Side-chain choices in a minibinder against a bacterial thioredoxin domain-containing protein

The target, a bacterial thioredoxin domain-containing protein: MVANSHQKASASNDVSVSQLYACAGKDPCAGSSNSRSVGGPLARELQGKPVVVDIYASWCSACKNIEPTMSQLKQKYQGQAHFIVFDVSDKAKVSQSEARARQLGLGDFFDQNKSQTGSITIVNPEDGEILSQDRNNSNLSDSTSVLDNAISQR

The starting binder, 84 residues long: SLLYSLLLTFRDRYRAAPKSERAALAEEYGKRFKALSKKEPADLEVVKNTLQLLDYLADVGEDYDDEVADENANEILADLAASQ

Co-folded model of the target and the binder:
């Protein structure tokens, strides 16, 4: 078994061959339920609740568009979900966010997604499964339906 | 405005440039935009956001998604036009 940068892999490891390749290149999971992974379990402090990851920049129009939705989610799910913001507004912020992402078990995710400003990714911290991922989506119910389901299953 | 024309030119050149040249282009235009912003009145938040975007593009090299770059450049151009 090997861990690598691929979708939620069966049992451990990073970049290698065998069963570990999924959704590489063109995303062949685009036409089906997406079960991609951020690379594995998230840090211990994020366990027990779904994790909402926001890639933010001050110059980002998608970020402005989703701001009311993010505010409503934070208020509605206070104490029921973890909210993480990775700020990429400039070089210093990117460096700080990369370091924090690595501390949280989101390092590979950050490296692959830091250009997707205005994206909302909901993650199961137990195994790193991506429960949903959207960019520039101000539809509150798309996120609340995922969060409600994740919370009810625990 | 001269800031608008400068950023419009940047956007078009960035779109046309090979990915390997884009970081240097963003760095060049960041310096030019900053210098020009001291001479032409503009909304301070718009200028800050523009300089931050150009700084980011100078740093990320080839990893930046073209669609995301276009979306953000167009938004800043609209903000700049509105702010005069």
């Amino acid at each position: 078994m090997v861990a690598n940068s691929h979708q939620k892999a069966s049992a451990s490891n990073d970049v290698s061959v065998s069963q570990l390749y999924a959704c590489a290149g063109k995303d062949p999971c685009a036409g089906s339920s997406n079960s991609r992974s951020v690379g594995g379990p998230l840090a211990r402090e994020l366990q027990g609740k779904p994790v909402v990851v926001d890639i933010y920049a001050s110059w980002c129009s998608a970020c402005k568009n989703i701001e009311p939705t993010m505010s409503q989610l934070k208020q509605k799910y206070q104490g029921q979900a973890h909210f993480i913001v990775f700020d990429v507004s400039d070089k210093a912020k990117v460096s700080q966010s990369e370091a924090r992402a690595r501390q949280l078990g989101l390092g590979d995710f950050f490296d692959q997604n830091k250009s997707q400003t205005g994206s909302i990714t909901i993650v199961n911290p137990e195994d790193g499964e991506i429960l949903s991922q959207d960019r520039n989506n101000s539809n509150l119910s798309d996120s609340t339906s995922v969060l409600d389901n994740a919370i009810s299953q625990r | 405005s001269l800031l608008y024309s400068l950023l419009l030119t940047f956007r078009d050149r960035y779109r046309a440039a090979p990915k390997s040249e884009r970081a240097a282009l963003a760095e060049e235009y960041g310096k030019r935009f900053k210098a020009l912003s001291k001479k032409e009145p503009a909304d301070l938040e718009v200028v800050k956001n523009t300089l931050q975007l150009l700084d980011y593009l100078a740093d990320v090299g080839e990893d930046y998604d073209d669609e995301v770059a276009d979306e953000n450049a167009n938004e800043i151009l609209a903000d700049l036009a509105a702010s005069q």

The site consists mostly of target loops, which present the aromatic W59, the nonpolar V88 and polar groups such as S58, D90 and K114. The target's S61, K91 and V94 lie in helices, and its R135 on a strand. The binder faces them with helices 3 and 4 and the connecting loop.

All structures and effects on binding here come from computational prediction, not laboratory measurement. Each step makes one mutation in the current lead, the best design so far.

Judge the E71D variant: does predicted binding drop? No, it holds steady. The shorter acid on helix 4 keeps the salt bridge to target R135 and adds a backbone hydrogen bond with target S61, while binder Q52 and D59 lose contacts. E71 stays.

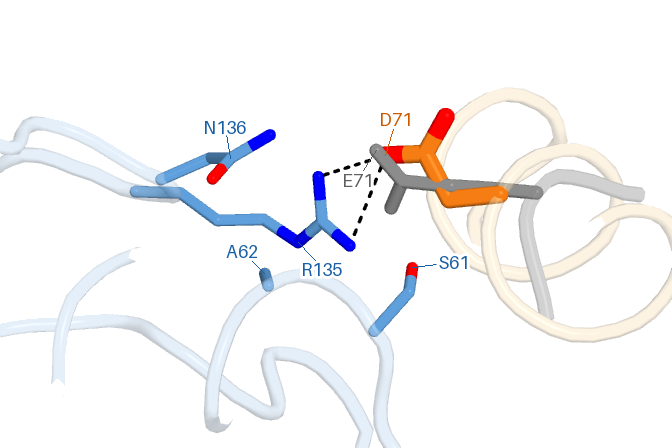
E71D near target S61 and R135, with the old side chain gray, the new one orange and target residues blue. Only one of the repeated predictions is pictured each time, with dashes for its possible hydrogen bonds; the description keeps to bonds found in a majority of the models.

If Y56K were made, would binding suffer? Yes, predicted binding would suffer badly. On helix 3, Y56 lies against target W59, V88 and V94 and hydrogen-bonds to the target's K114 backbone. The lysine variant cannot be placed reliably, plausibly because a charge suits this nonpolar patch poorly.

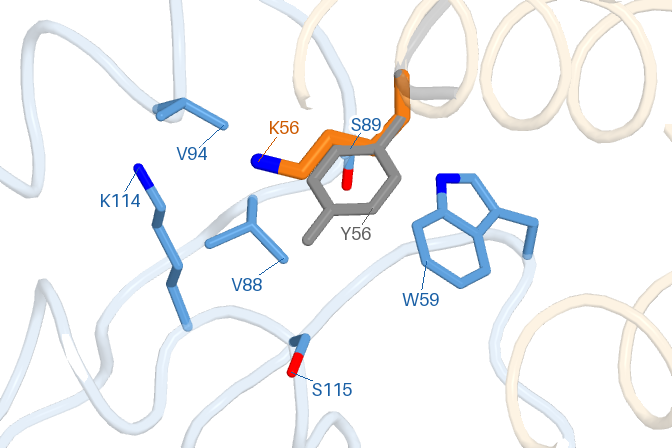
Y56K laid onto the earlier design's pose, near target W59, V88, V94 and K114.

Is my colleague right that E75S binds more poorly than the current lead? No, it is predicted to bind more strongly, and it is carried forward. The helix 4 glutamate rests against target S61, which serine only grazes. Removing a large, charged group that lacks a salt bridge may help, even though binder Q52 and Y64 lose contacts.

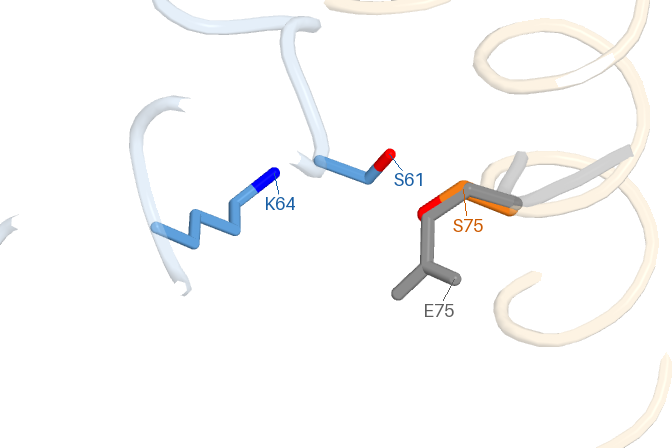
E75S with target S61 and K64.

Does L53F leave affinity unchanged? No, predicted affinity increases, and this variant becomes the current lead. Both residues meet target W59 from helix 3, but an aromatic ring may fit the tryptophan better. Hydrogen bonds are also gained from binder Q52 to target D90 and from binder D55 to the target's K91 backbone.

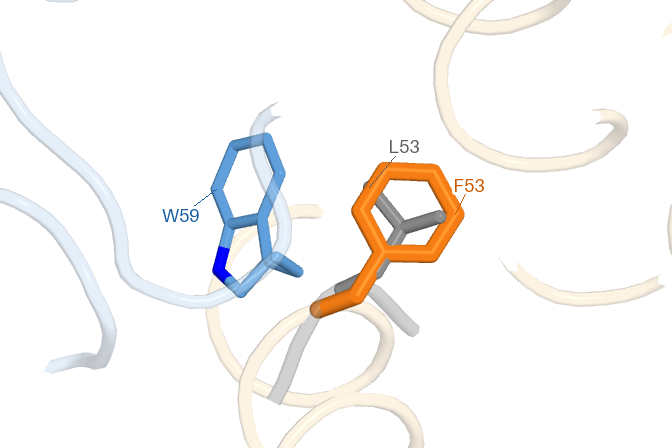
L53F beside target W59.

How does Y56M stack up against the current lead? Roughly level in predicted binding, so tyrosine stays. Methionine still covers target W59 and V88, but gives up target V94 and the hydrogen bond to the K114 backbone. Elsewhere, binder Q52 loses contacts and binder D65 gains a hydrogen bond to target Q116. Nonpolar bulk appears to be the main need at position 56.

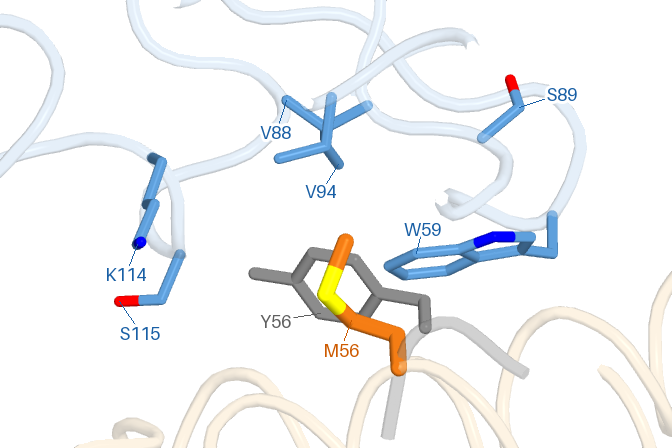
Y56M among target W59, V88, V94 and K114.

Does Y56D make the association less stable? Yes, far less stable in the prediction. Aspartate retains only the contact with target W59, the binder shifts, and its Q52 and D55 lose their hydrogen bonds to the target. With lysine also failing and methionine tolerated, this patch seems to reject either charge.

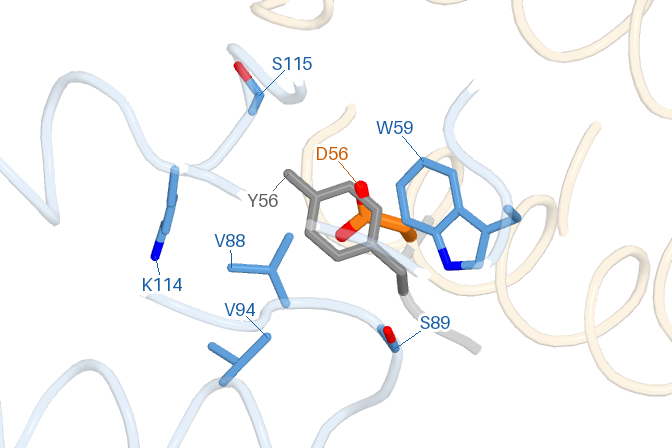
Y56D among target W59, V88, V94 and K114.

Consider N72S: does predicted binding drop? Yes, steeply. On helix 4, N72 touches target W59 and hydrogen-bonds to the backbone of target S61. Serine keeps the tryptophan contact but loses the bond, probably because it is too short to reach. N72 is retained.

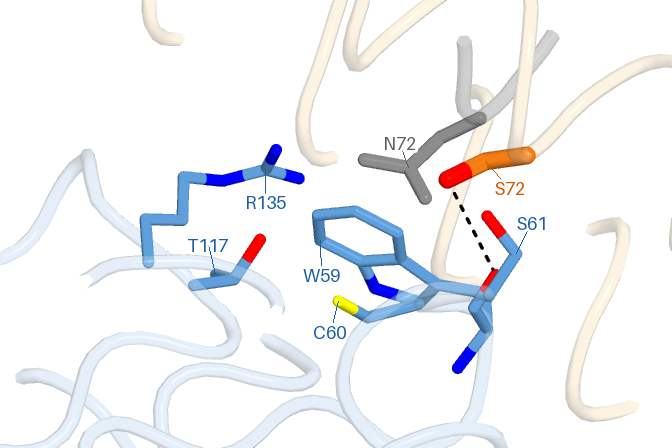
N72S with target W59, C60 and S61.

Would binding suffer if F53I were made? Yes, the predicted loss is large. Binder F53 leans on target W59, whereas the isoleucine variant has no dependable placement to inspect. Leucine is just as nonpolar and makes that contact, so the trouble may be shape: isoleucine branches right next to the helix backbone.

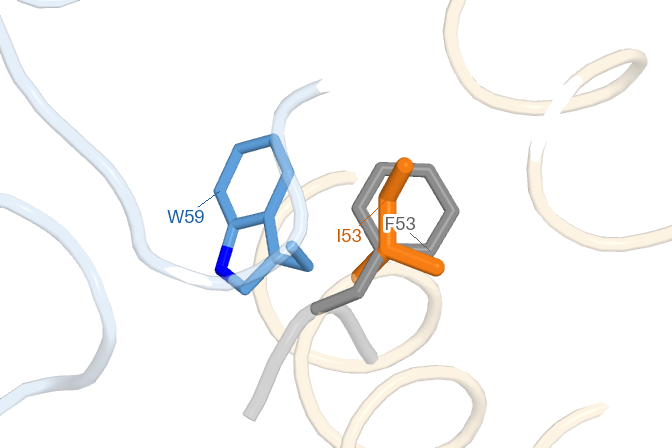
F53I beside target W59.

A colleague expects D59A to bind more poorly than the current lead; is that so? No, predicted binding improves, and the mutation is kept. Alanine on helix 3 still touches target K91, with which the aspartate has no salt bridge, so shedding the charge may ease burial. Binder V60 gains contact with target K114, and binder D65 and E71 hydrogen-bond to target Q116 and S61, respectively, although binder Y56 leaves target V94.

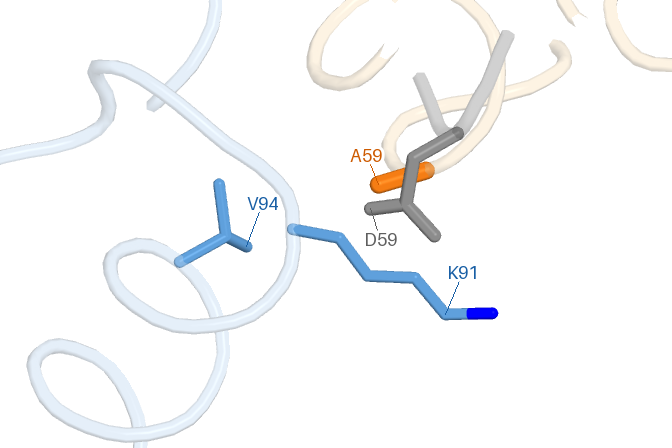
D59A with target K91 and V94.

Does E71M leave affinity intact? No, predicted affinity falls sharply. Glutamate holds a salt bridge to target R135 and a hydrogen bond to target S61, while methionine merely brushes the arginine. Since aspartate is tolerated here, the negative charge is probably what matters.

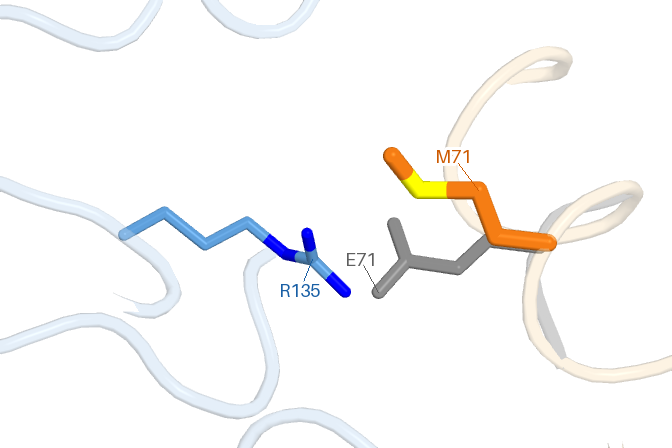
E71M near target R135, with the old binder laid onto the new pose.

How does E67Y compare with the current lead? About level in computed binding, so it is not adopted. This helix 4 glutamate has no lasting target contact, and tyrosine only skims target R135. Binder E71 loses its hydrogen bond to target S61 at no evident cost, which again points to its salt bridge as the more important interaction.

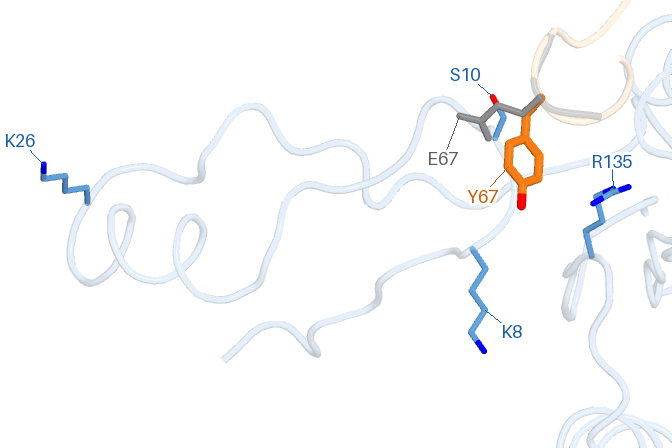
E67Y with target K8, S10, K26 and R135.

Does Y64A destabilize the association? No, the modelled association becomes more stable, giving a new current lead. By this step the loop tyrosine makes only glancing contact with target S115, and alanine does the same. The contacts do not explain the gain.

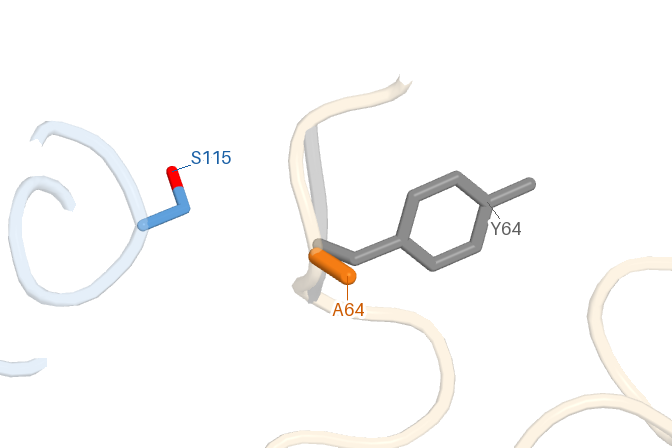
Y64A beside target S115.

Judge V60S: does predicted binding fall? No, it stays about the same, and V60 remains. Serine gives up this helix 3 position's contact with target K114. Binder D55, Y56 and D63 also lose interactions, but new ones from binder N49 to target S58, and from binder N72 to target C60 and S61, may compensate.

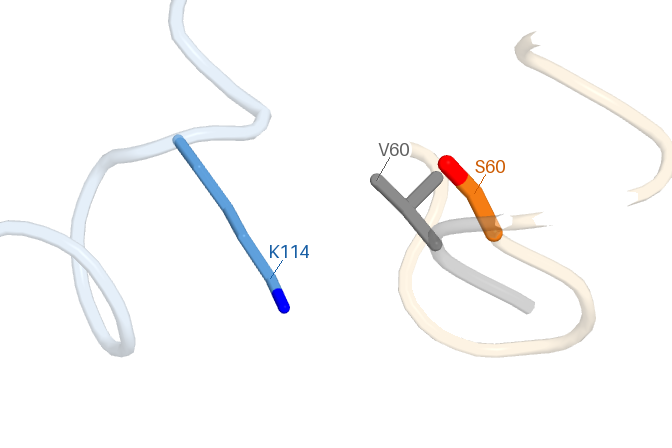
V60S beside target K114.

If F53L restored the starting leucine, would binding suffer? No, it is predicted to hold steady, and F53 stays. Leucine still meets target W59, while binder D65 gains contact with target S115 and binder N72 adds a hydrogen bond to target S61. Phenylalanine's earlier advantage may therefore depend on the surrounding sequence, which now includes A59 and A64.

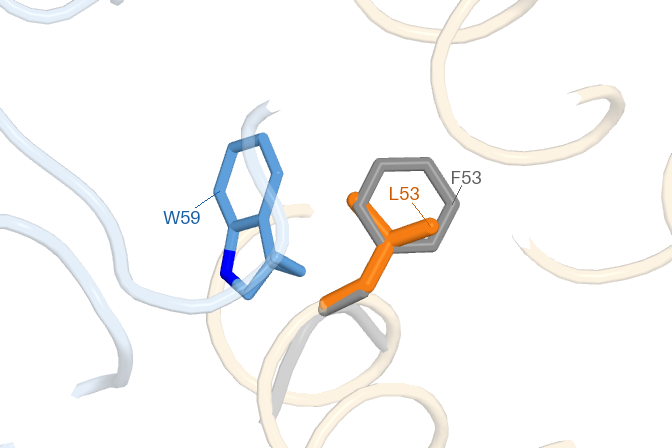
F53L beside target W59.

Is it true, as my colleague thinks, that A58V binds more poorly than the current lead? No, predicted binding is comparable. Neither side chain at this helix 3 position makes sustained contact with the target, which probably explains the indifference, although neighbouring A59 now reaches target V94. The current lead is unchanged.

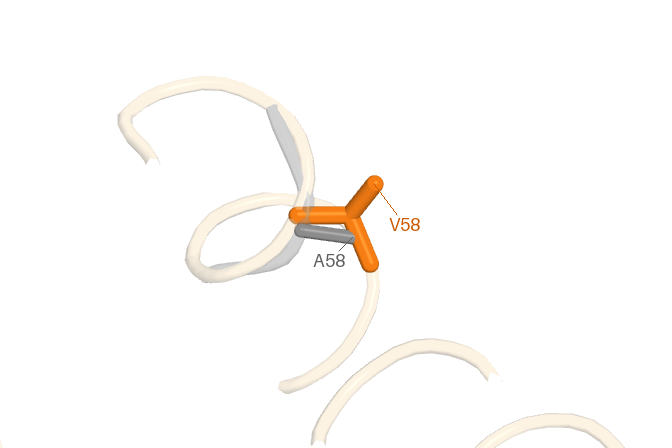
A58V, with no target residue close enough to be drawn.

Does V60W preserve affinity? No, computed affinity drops a long way. Tryptophan keeps valine's contact with target K114 and also reaches target V94. Meanwhile, binder D55 stops resting against target K91, and binder Y56 and D63 lose interactions with target K114. V60S loses these too without harm, so they cannot be the whole explanation. The large ring may crowd the interface, and it brings fewer compensating contacts elsewhere.

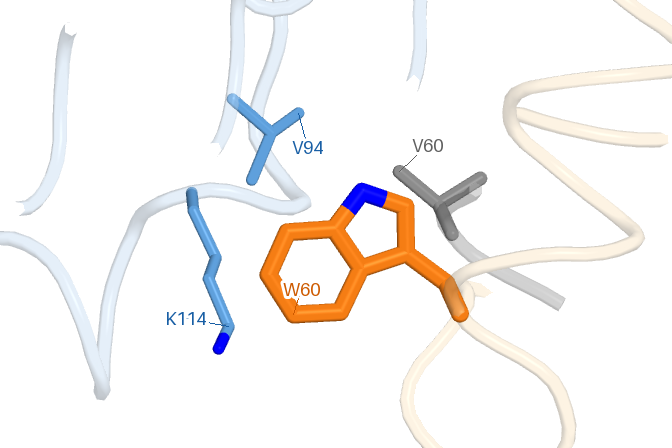
V60W with target V94 and K114.

Where does Q52E stand against the current lead? Roughly level in predicted binding, so Q52 stays. From helix 3, glutamine hydrogen-bonds to target S58 and D90. Glutamate keeps only the S58 bond and brings a like charge near D90, suggesting that this polar spot is fairly forgiving.

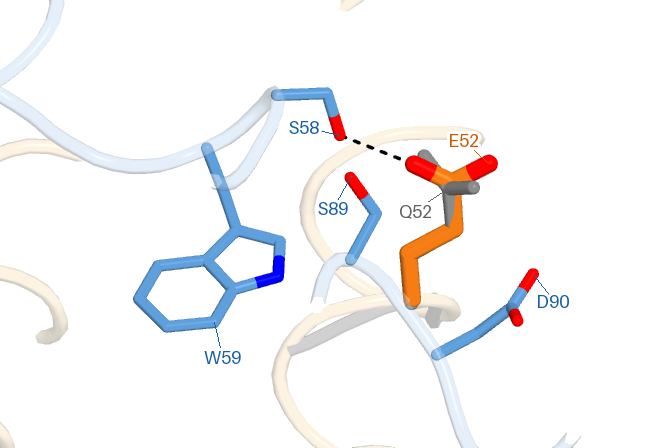
Q52E with target S58, W59, S89 and D90.

Does N49I make the association less stable? No, predicted stability is about the same. Asparagine on helix 3 touches target W59, and isoleucine touches both that residue and target S58. Binder N72 also adds a hydrogen bond to target S61, yet the extra contacts bring no clear benefit, and N49 stays.

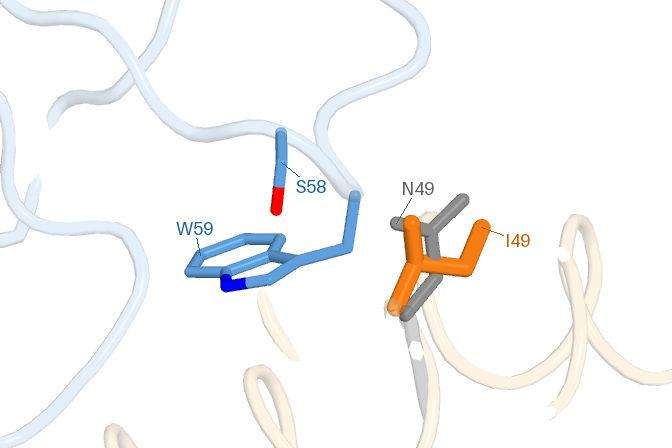
N49I with target S58 and W59.

The best design overall carries L53F, D59A, Y64A and E75S, and is predicted to bind far better than the start, with a confidently modelled interface: SLLYSLLLTFRDRYRAAPKSERAALAEEYGKRFKALSKKEPADLEVVKNTLQFLDYLAAVGEDADDEVADENANSILADLAASQ

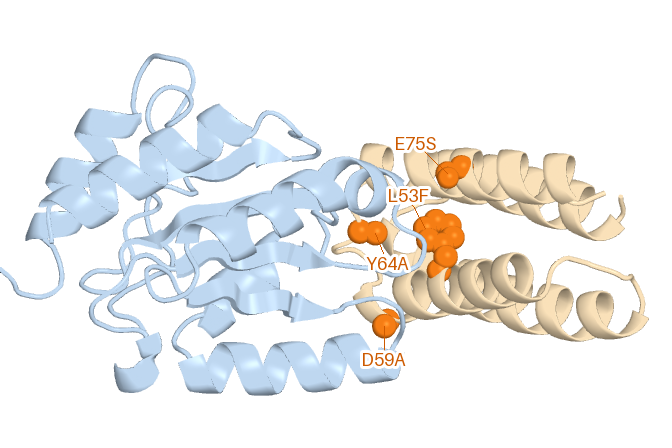
The final complex, with the target pale blue, the binder pale orange and side chains that differ from the start as orange spheres.

The predictions favor a binder that covers target W59 and V88 with well-shaped nonpolar side chains: phenylalanine or leucine at binder position 53, and tyrosine or methionine at 56. On helix 4, they favor asparagine at 72 to reach the target's S61 backbone, and an acid at 71 to pair with target R135. Around this core, small residues do better than the starting ones, with alanine at binder positions 59 and 64 and serine at 75. Binder position 60 accepts valine or serine, and positions 49, 52, 58 and 67 each tolerate the substitution tried.

The predictions argue against a charge at binder position 56, isoleucine at 53 and tryptophan at 60, and against shortening N72 to serine or replacing the acid at 71 with a nonpolar side chain.